Mutational analysis of a minibinder against a 2Fe-2S cluster-binding protein

A tryptophan in a loop is the most distinctive residue of the site examined here, on a 2Fe-2S iron-sulfur cluster binding domain-containing protein from Pseudomonadota. All structures and outcomes were predicted computationally, and none was tested experimentally.

Target sequence: MPHITFVEPSGNQVPLDVPEGWSLMQAATANGVDGMLGECGGSCACATCHCYVDDRLMALLPPAQDNELAMLDNVAAERRPNSRLACQIKAGAALDGGTVTLPECQE

Starting binder, 85 residues: SIPAMFEEVFERIRRGEMSDRQWRRAMRRLMRAVGRQMDRLLREIVRSGGDPALMREYDRLMEEHMRNFARMIRLHKEAMRRRHQ

The two are predicted to dock like this:
Amino acid sequence: MPHITFVEPSGNQVPLDVPEGWSLMQAATANGVDGMLGECGGSCACATCHCYVDDRLMALLPPAQDNELAMLDNVAAERRPNSRLACQIKAGAALDGGTVTLPECQE
Amino acid sequence: SIPAMFEEVFERIRRGEMSDRQWRRAMRRLMRAVGRQMDRLLREIVRSGGDPALMREYDRLMEEHMRNFARMIRLHKEAMRRRHQ
Repeated sequence: MPHITFVEPSGNQVPLDVPEGWSLMQAATANGVDGMLGECGGSCACATCHCYVDDRLMALLPPAQDNELAMLDNVAAERRPNSRLACQIKAGAALDGGTVTLPECQE
Repeated sequence: SIPAMFEEVFERIRRGEMSDRQWRRAMRRLMRAVGRQMDRLLREIVRSGGDPALMREYDRLMEEHMRNFARMIRLHKEAMRRRHQ
């Protein structure tokens, strides 16, 4: 299981072992991580699973597809170059040691 | 049902019977319905300790929903473009 650290808006760090093939939104929601809303259940019709990926994840993740890019224009917090939607990130062994930071708000 | 809700929206867009406000309202209704369905299924997956069959169903449903939302957005964009001609 890749080990992923979620940094909540409070600054609290939540290390999770994420089953391979789960999205980061599924992992955060299943474990009660603060700052993840996921209003549309991860269907990429909303922007409420916004997160900031660390430099390691930026280098490893495939580029966001057009539907994700369009939805990132609607995030409530600041959109940054490292903004992603957590529902679009699937856990794999390569992501082990990654950190994602949750923004101050999702709506 | 969620598929029937999508099909009704697609048909109204094709007929030119959906304003931008009505489209936004339909989008919110569908997002909430999908969100509830997927949240329920995620809870079942957690209760089962990660049953692979439930995970496959989750993935299948999510792909279907993503396709339908993408289509709903595309049809709306096309309909708005036609009004500017």

The binder's second and third helices initially faced the target around W22, Q26 and the stretch from C40 to C46. Each trial mutated the incumbent, the best binder to that point, and was compared with it.

Trial 1. R28->K scored level with the incumbent and was not kept. The helix 2 arginine had no stable partner, whereas lysine formed a salt bridge with target E39. The new charge pair brought no evident benefit.

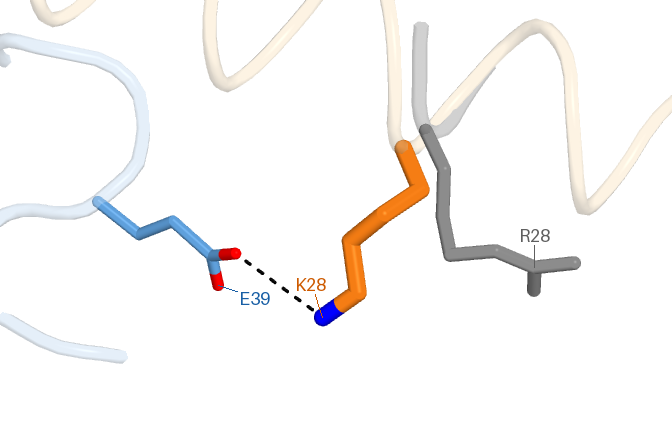
R28->K beside target E39, with the old side chain gray, the new one orange and the target blue. Each close-up shows one of several predicted models, with close polar atoms joined by dashes; the text follows the consensus of the predictions, so the two can differ.

Trial 2. I45->L scored above the incumbent and was carried forward. Both side chains rested against target W22 from helix 2. Leucine may have fitted the indole ring better or, lacking isoleucine's β-branch, suited the helix better.

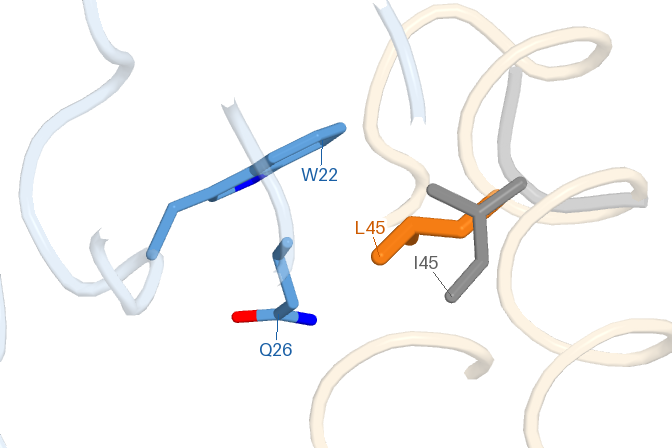
I45->L with target W22 and Q26.

Trial 3. L42->Y was strongly disfavored by the calculation. Leucine, in helix 2, had nestled among target W22, Q26 and T29; with tyrosine, the binder could not be placed reliably. The larger ring probably did not fit.

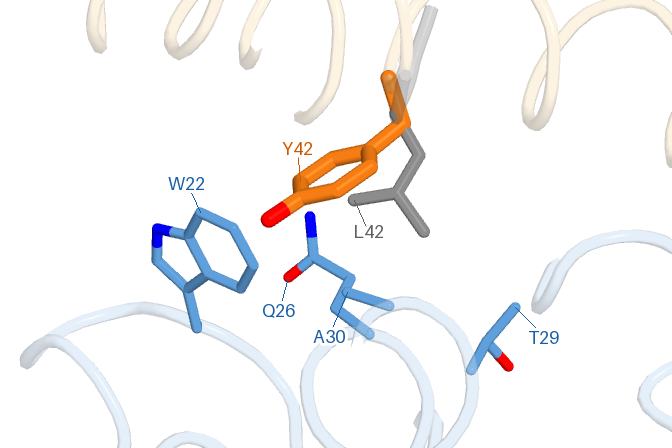
L42->Y laid onto the earlier pose, with target W22, Q26, T29 and A30.

Trial 4. M62->G made the design less likely to bind, by the model. The helix 3 methionine had covered target G42 and S43, while glycine made no lasting contact. Binder M38 settled against target G41, apparently too little to offset the lost side chain and a more flexible helix.

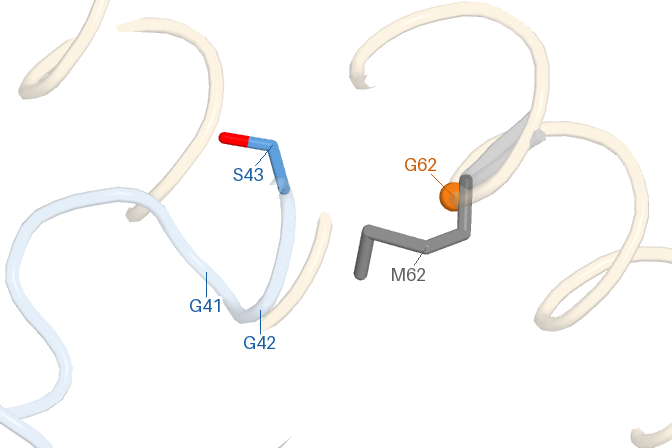
M62->G with target G41, G42 and S43.

Trial 5. D59->P scored far below the incumbent. Aspartate had formed a salt bridge with target K90, and the variant had no well-defined binding mode. Proline removed the charge and, lacking a backbone amide hydrogen, probably disrupted helix 3.

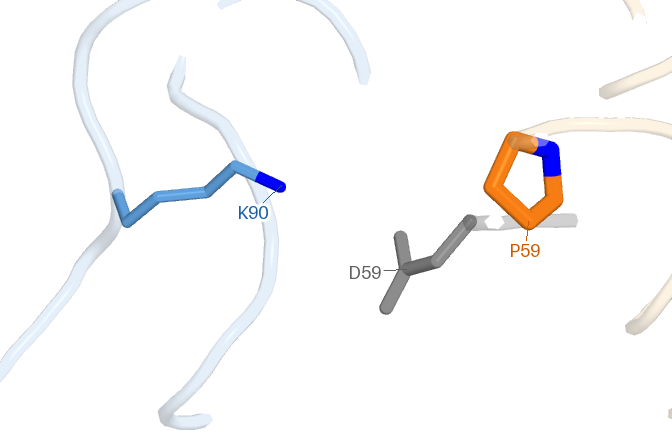
D59->P with target K90.

Trial 6. R14->A was neither favored nor disfavored, and the incumbent stood. Neither residue engaged the target steadily from helix 1, consistent with a position outside the interface.

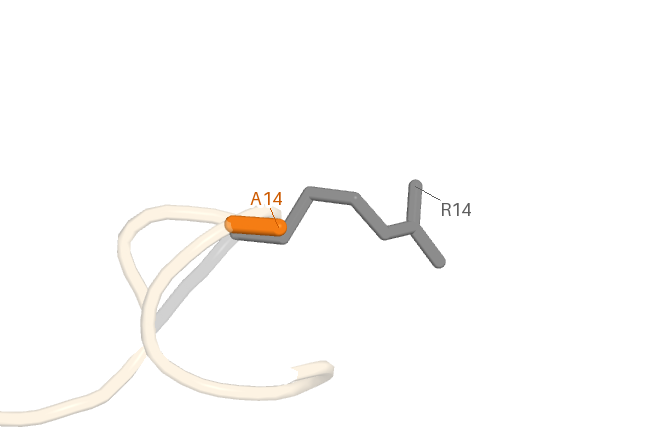
R14->A, with no target residue near enough to draw.

Trial 7. M38->N was disfavored by the calculation. The helix 2 methionine had only grazed target G41, whereas asparagine lay against it and hydrogen-bonded to its backbone. That bond may not have repaid the cost of stripping water from a polar group.

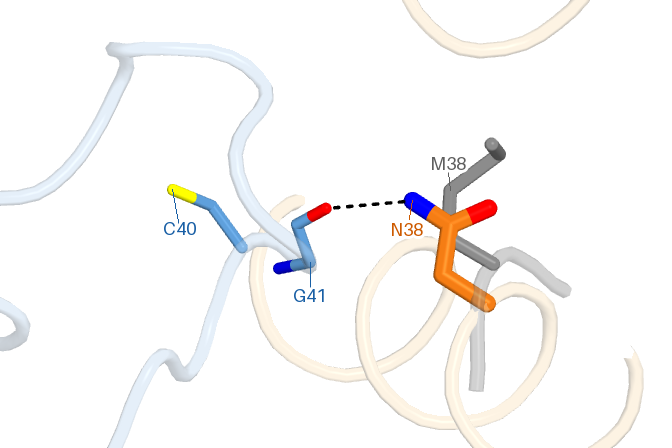
M38->N with target C40 and G41.

Trial 8. L42->K left the design far less likely to bind, by the model. Leucine's contacts with target W22, Q26 and T29 gave way to an uncertain placement of the whole binder. Together with the tyrosine result, this suggested a snug, nonpolar site intolerant of bulk or charge.

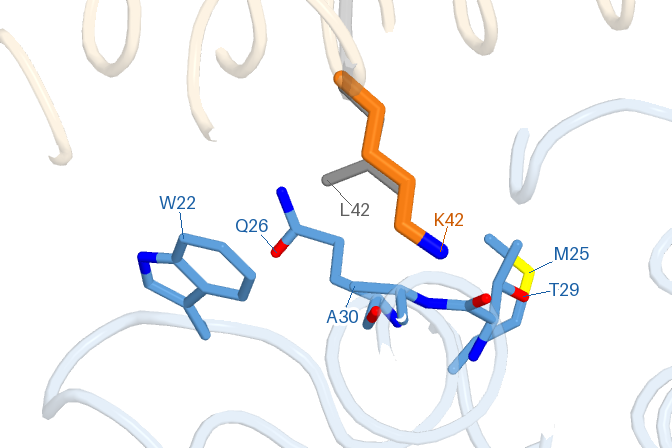
L42->K laid onto the earlier pose, with target W22, M25, Q26, T29 and A30.

Trial 9. L45->H scored below the incumbent. Histidine still met target W22, and binder Y58 gained a hydrogen bond to target Q26. The polar imidazole was presumably a poorer partner than leucine for the tryptophan.

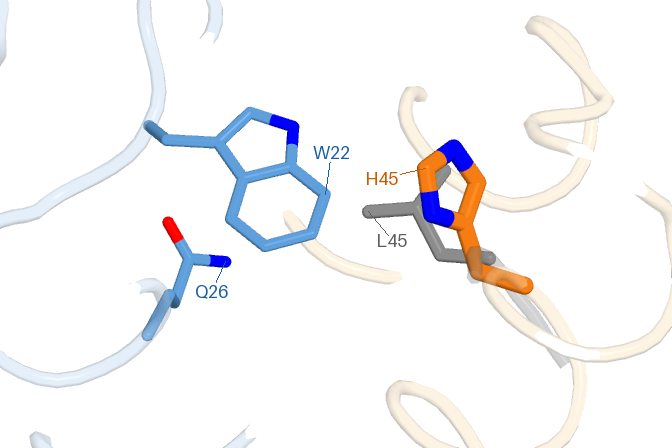
L45->H with target W22 and Q26.

Trial 10. M55->S scored about the same as the incumbent and was not adopted. Serine gave up this helix 3 position's contact with target W22, and the salt bridge from binder D59 to target K90 also vanished. Both therefore seemed dispensable, pointing to helix disruption as the likelier problem with proline in trial 5.

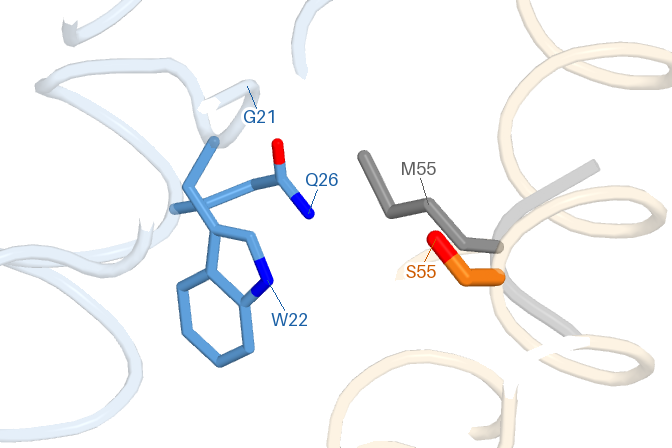
M55->S with target G21, W22 and Q26.

Trial 11. M66->N was heavily disfavored by the calculation. Methionine had leaned on target S43 from helix 3, and with asparagine no dependable complex emerged. That modest contact hardly explained so large a loss; asparagine's shorter reach, polarity and weak helix propensity may all have contributed.

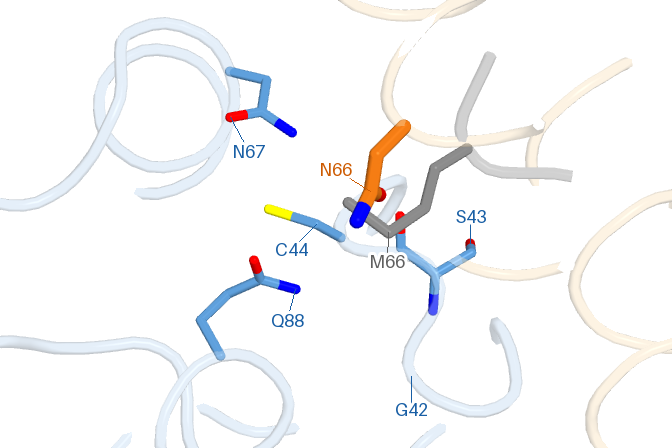
M66->N with target G42, S43, C44, N67 and Q88.

Trial 12. M27->Y made the design more likely to bind, by the model, and was retained. Methionine had only brushed target A45 from helix 2. Tyrosine pressed against it and hydrogen-bonded to its backbone, while binder M31 gained contact with target E39. A rigid ring tipped with a hydroxyl plausibly suited this loop's accessible backbone.

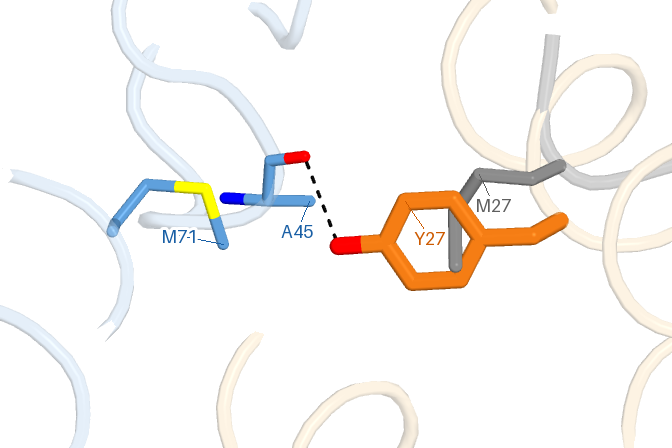
M27->Y with target A45 and M71.

Trial 13. G35->K was favored by the calculation and joined the incumbent. Glycine, in helix 2, had scarcely reached target E39, C40 and G41. Lysine lay along target E39 and G41 and hydrogen-bonded to the G38 backbone, and binder L42 gained contact with target A30. Filling a gap and steadying the helix could both have helped.

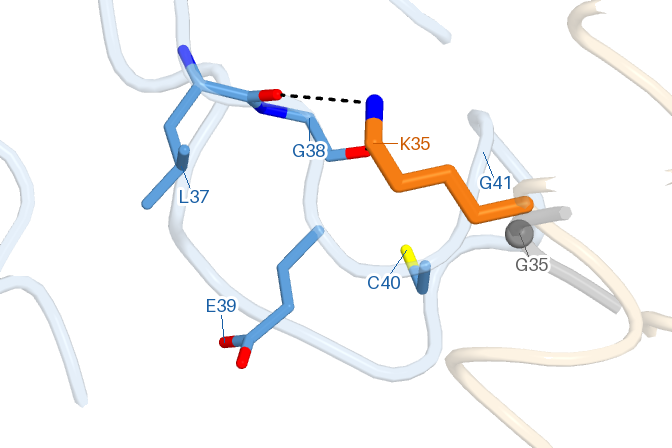
G35->K with target L37, G38, E39, C40 and G41.

Trial 14. M38->E scored below the incumbent. Glutamate met target G41 more fully than methionine had, and binder Y58 hydrogen-bonded to target Q26. However, binder K35 lost its hold on target G38 and G41, and binder M62 left target G42. As with asparagine, a polar group seemed costly here despite closer contact.

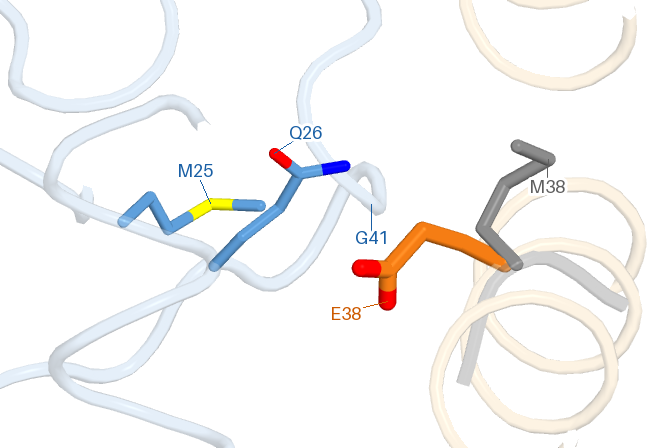
M38->E with target M25, Q26 and G41.

Trial 15. M31->E + Y58->S scored above the incumbent, and both mutations were kept. In helix 2, glutamate touched target C46 where methionine had met E39, C40 and A45. In helix 3, serine hydrogen-bonded to target Q26, against which tyrosine had rested. The binder shifted, bringing its W23, M55 and M62 against target N74, Q26 and C87, respectively. Binder Y27 lost target A45 altogether, and binder K35 lost its bond to target G38. The gain may have come from this repositioning, and neither mutation could be credited alone.

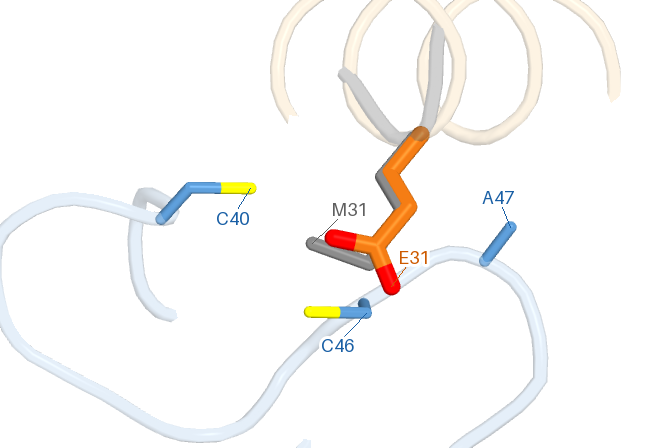
M31->E with target C40, C46 and A47, the old binder laid onto the new pose.

Trial 16. A70->Q made the design much less likely to bind, by the model. Like alanine, glutamine contacted target N67 from helix 3, but the binder moved: its W23 left target N74, and its L42 left target W22 and A30. The longer side chain probably levered apart closely spaced surfaces.

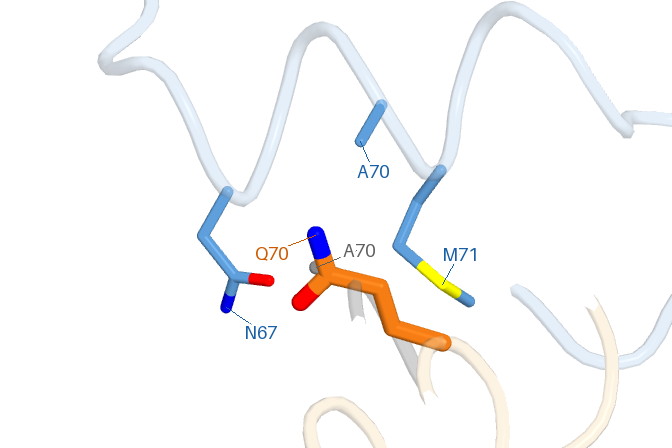
Binder A70->Q with target N67, A70 and M71.

The best design came from trial 15. It carried M27->Y + M31->E + G35->K + I45->L + Y58->S, scored far above the starting binder, and had a confidently predicted interface.

Final binder: SIPAMFEEVFERIRRGEMSDRQWRRAYRRLERAVKRQMDRLLRELVRSGGDPALMRESDRLMEEHMRNFARMIRLHKEAMRRRHQ

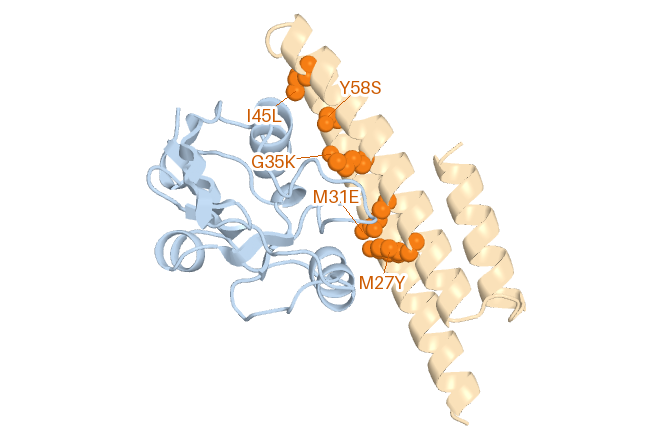
The final complex, with the target pale blue, the binder pale orange and side chains that differ from the start as orange spheres.

The predictions favored nonpolar cover for target W22, supplied by binder L42, L45, V46 and M55. Leucine was the best residue tried at 42 and 45, whereas M55 was replaceable when tested. Methionine was preferred to the alternatives tried at binder positions 38, 62 and 66. In the final complex, binder M62 met target M25 and C87, and binder M66 lay among target E68, M71, L85 and Q88. Binder F69 and I73, never varied, also covered target M71, and position 70 favored a small side chain opposite target N67.

Toward the target's cysteine-bearing loop, the predictions favored binder Y27 and K35, although their backbone hydrogen bonds did not survive the later shift. Binder E31 and S58 were favored as a pair, facing target C46 and Q26. Binder D59, R74 and K77 made polar links to target K90, N67 and D73, respectively, but an added hydrogen bond or salt bridge did not by itself ensure a predicted gain. The calculations argued against bulk or charge at binder position 42, polar replacements at 38, 45 and 66, proline at 59, glycine at 62 and a long side chain at 70.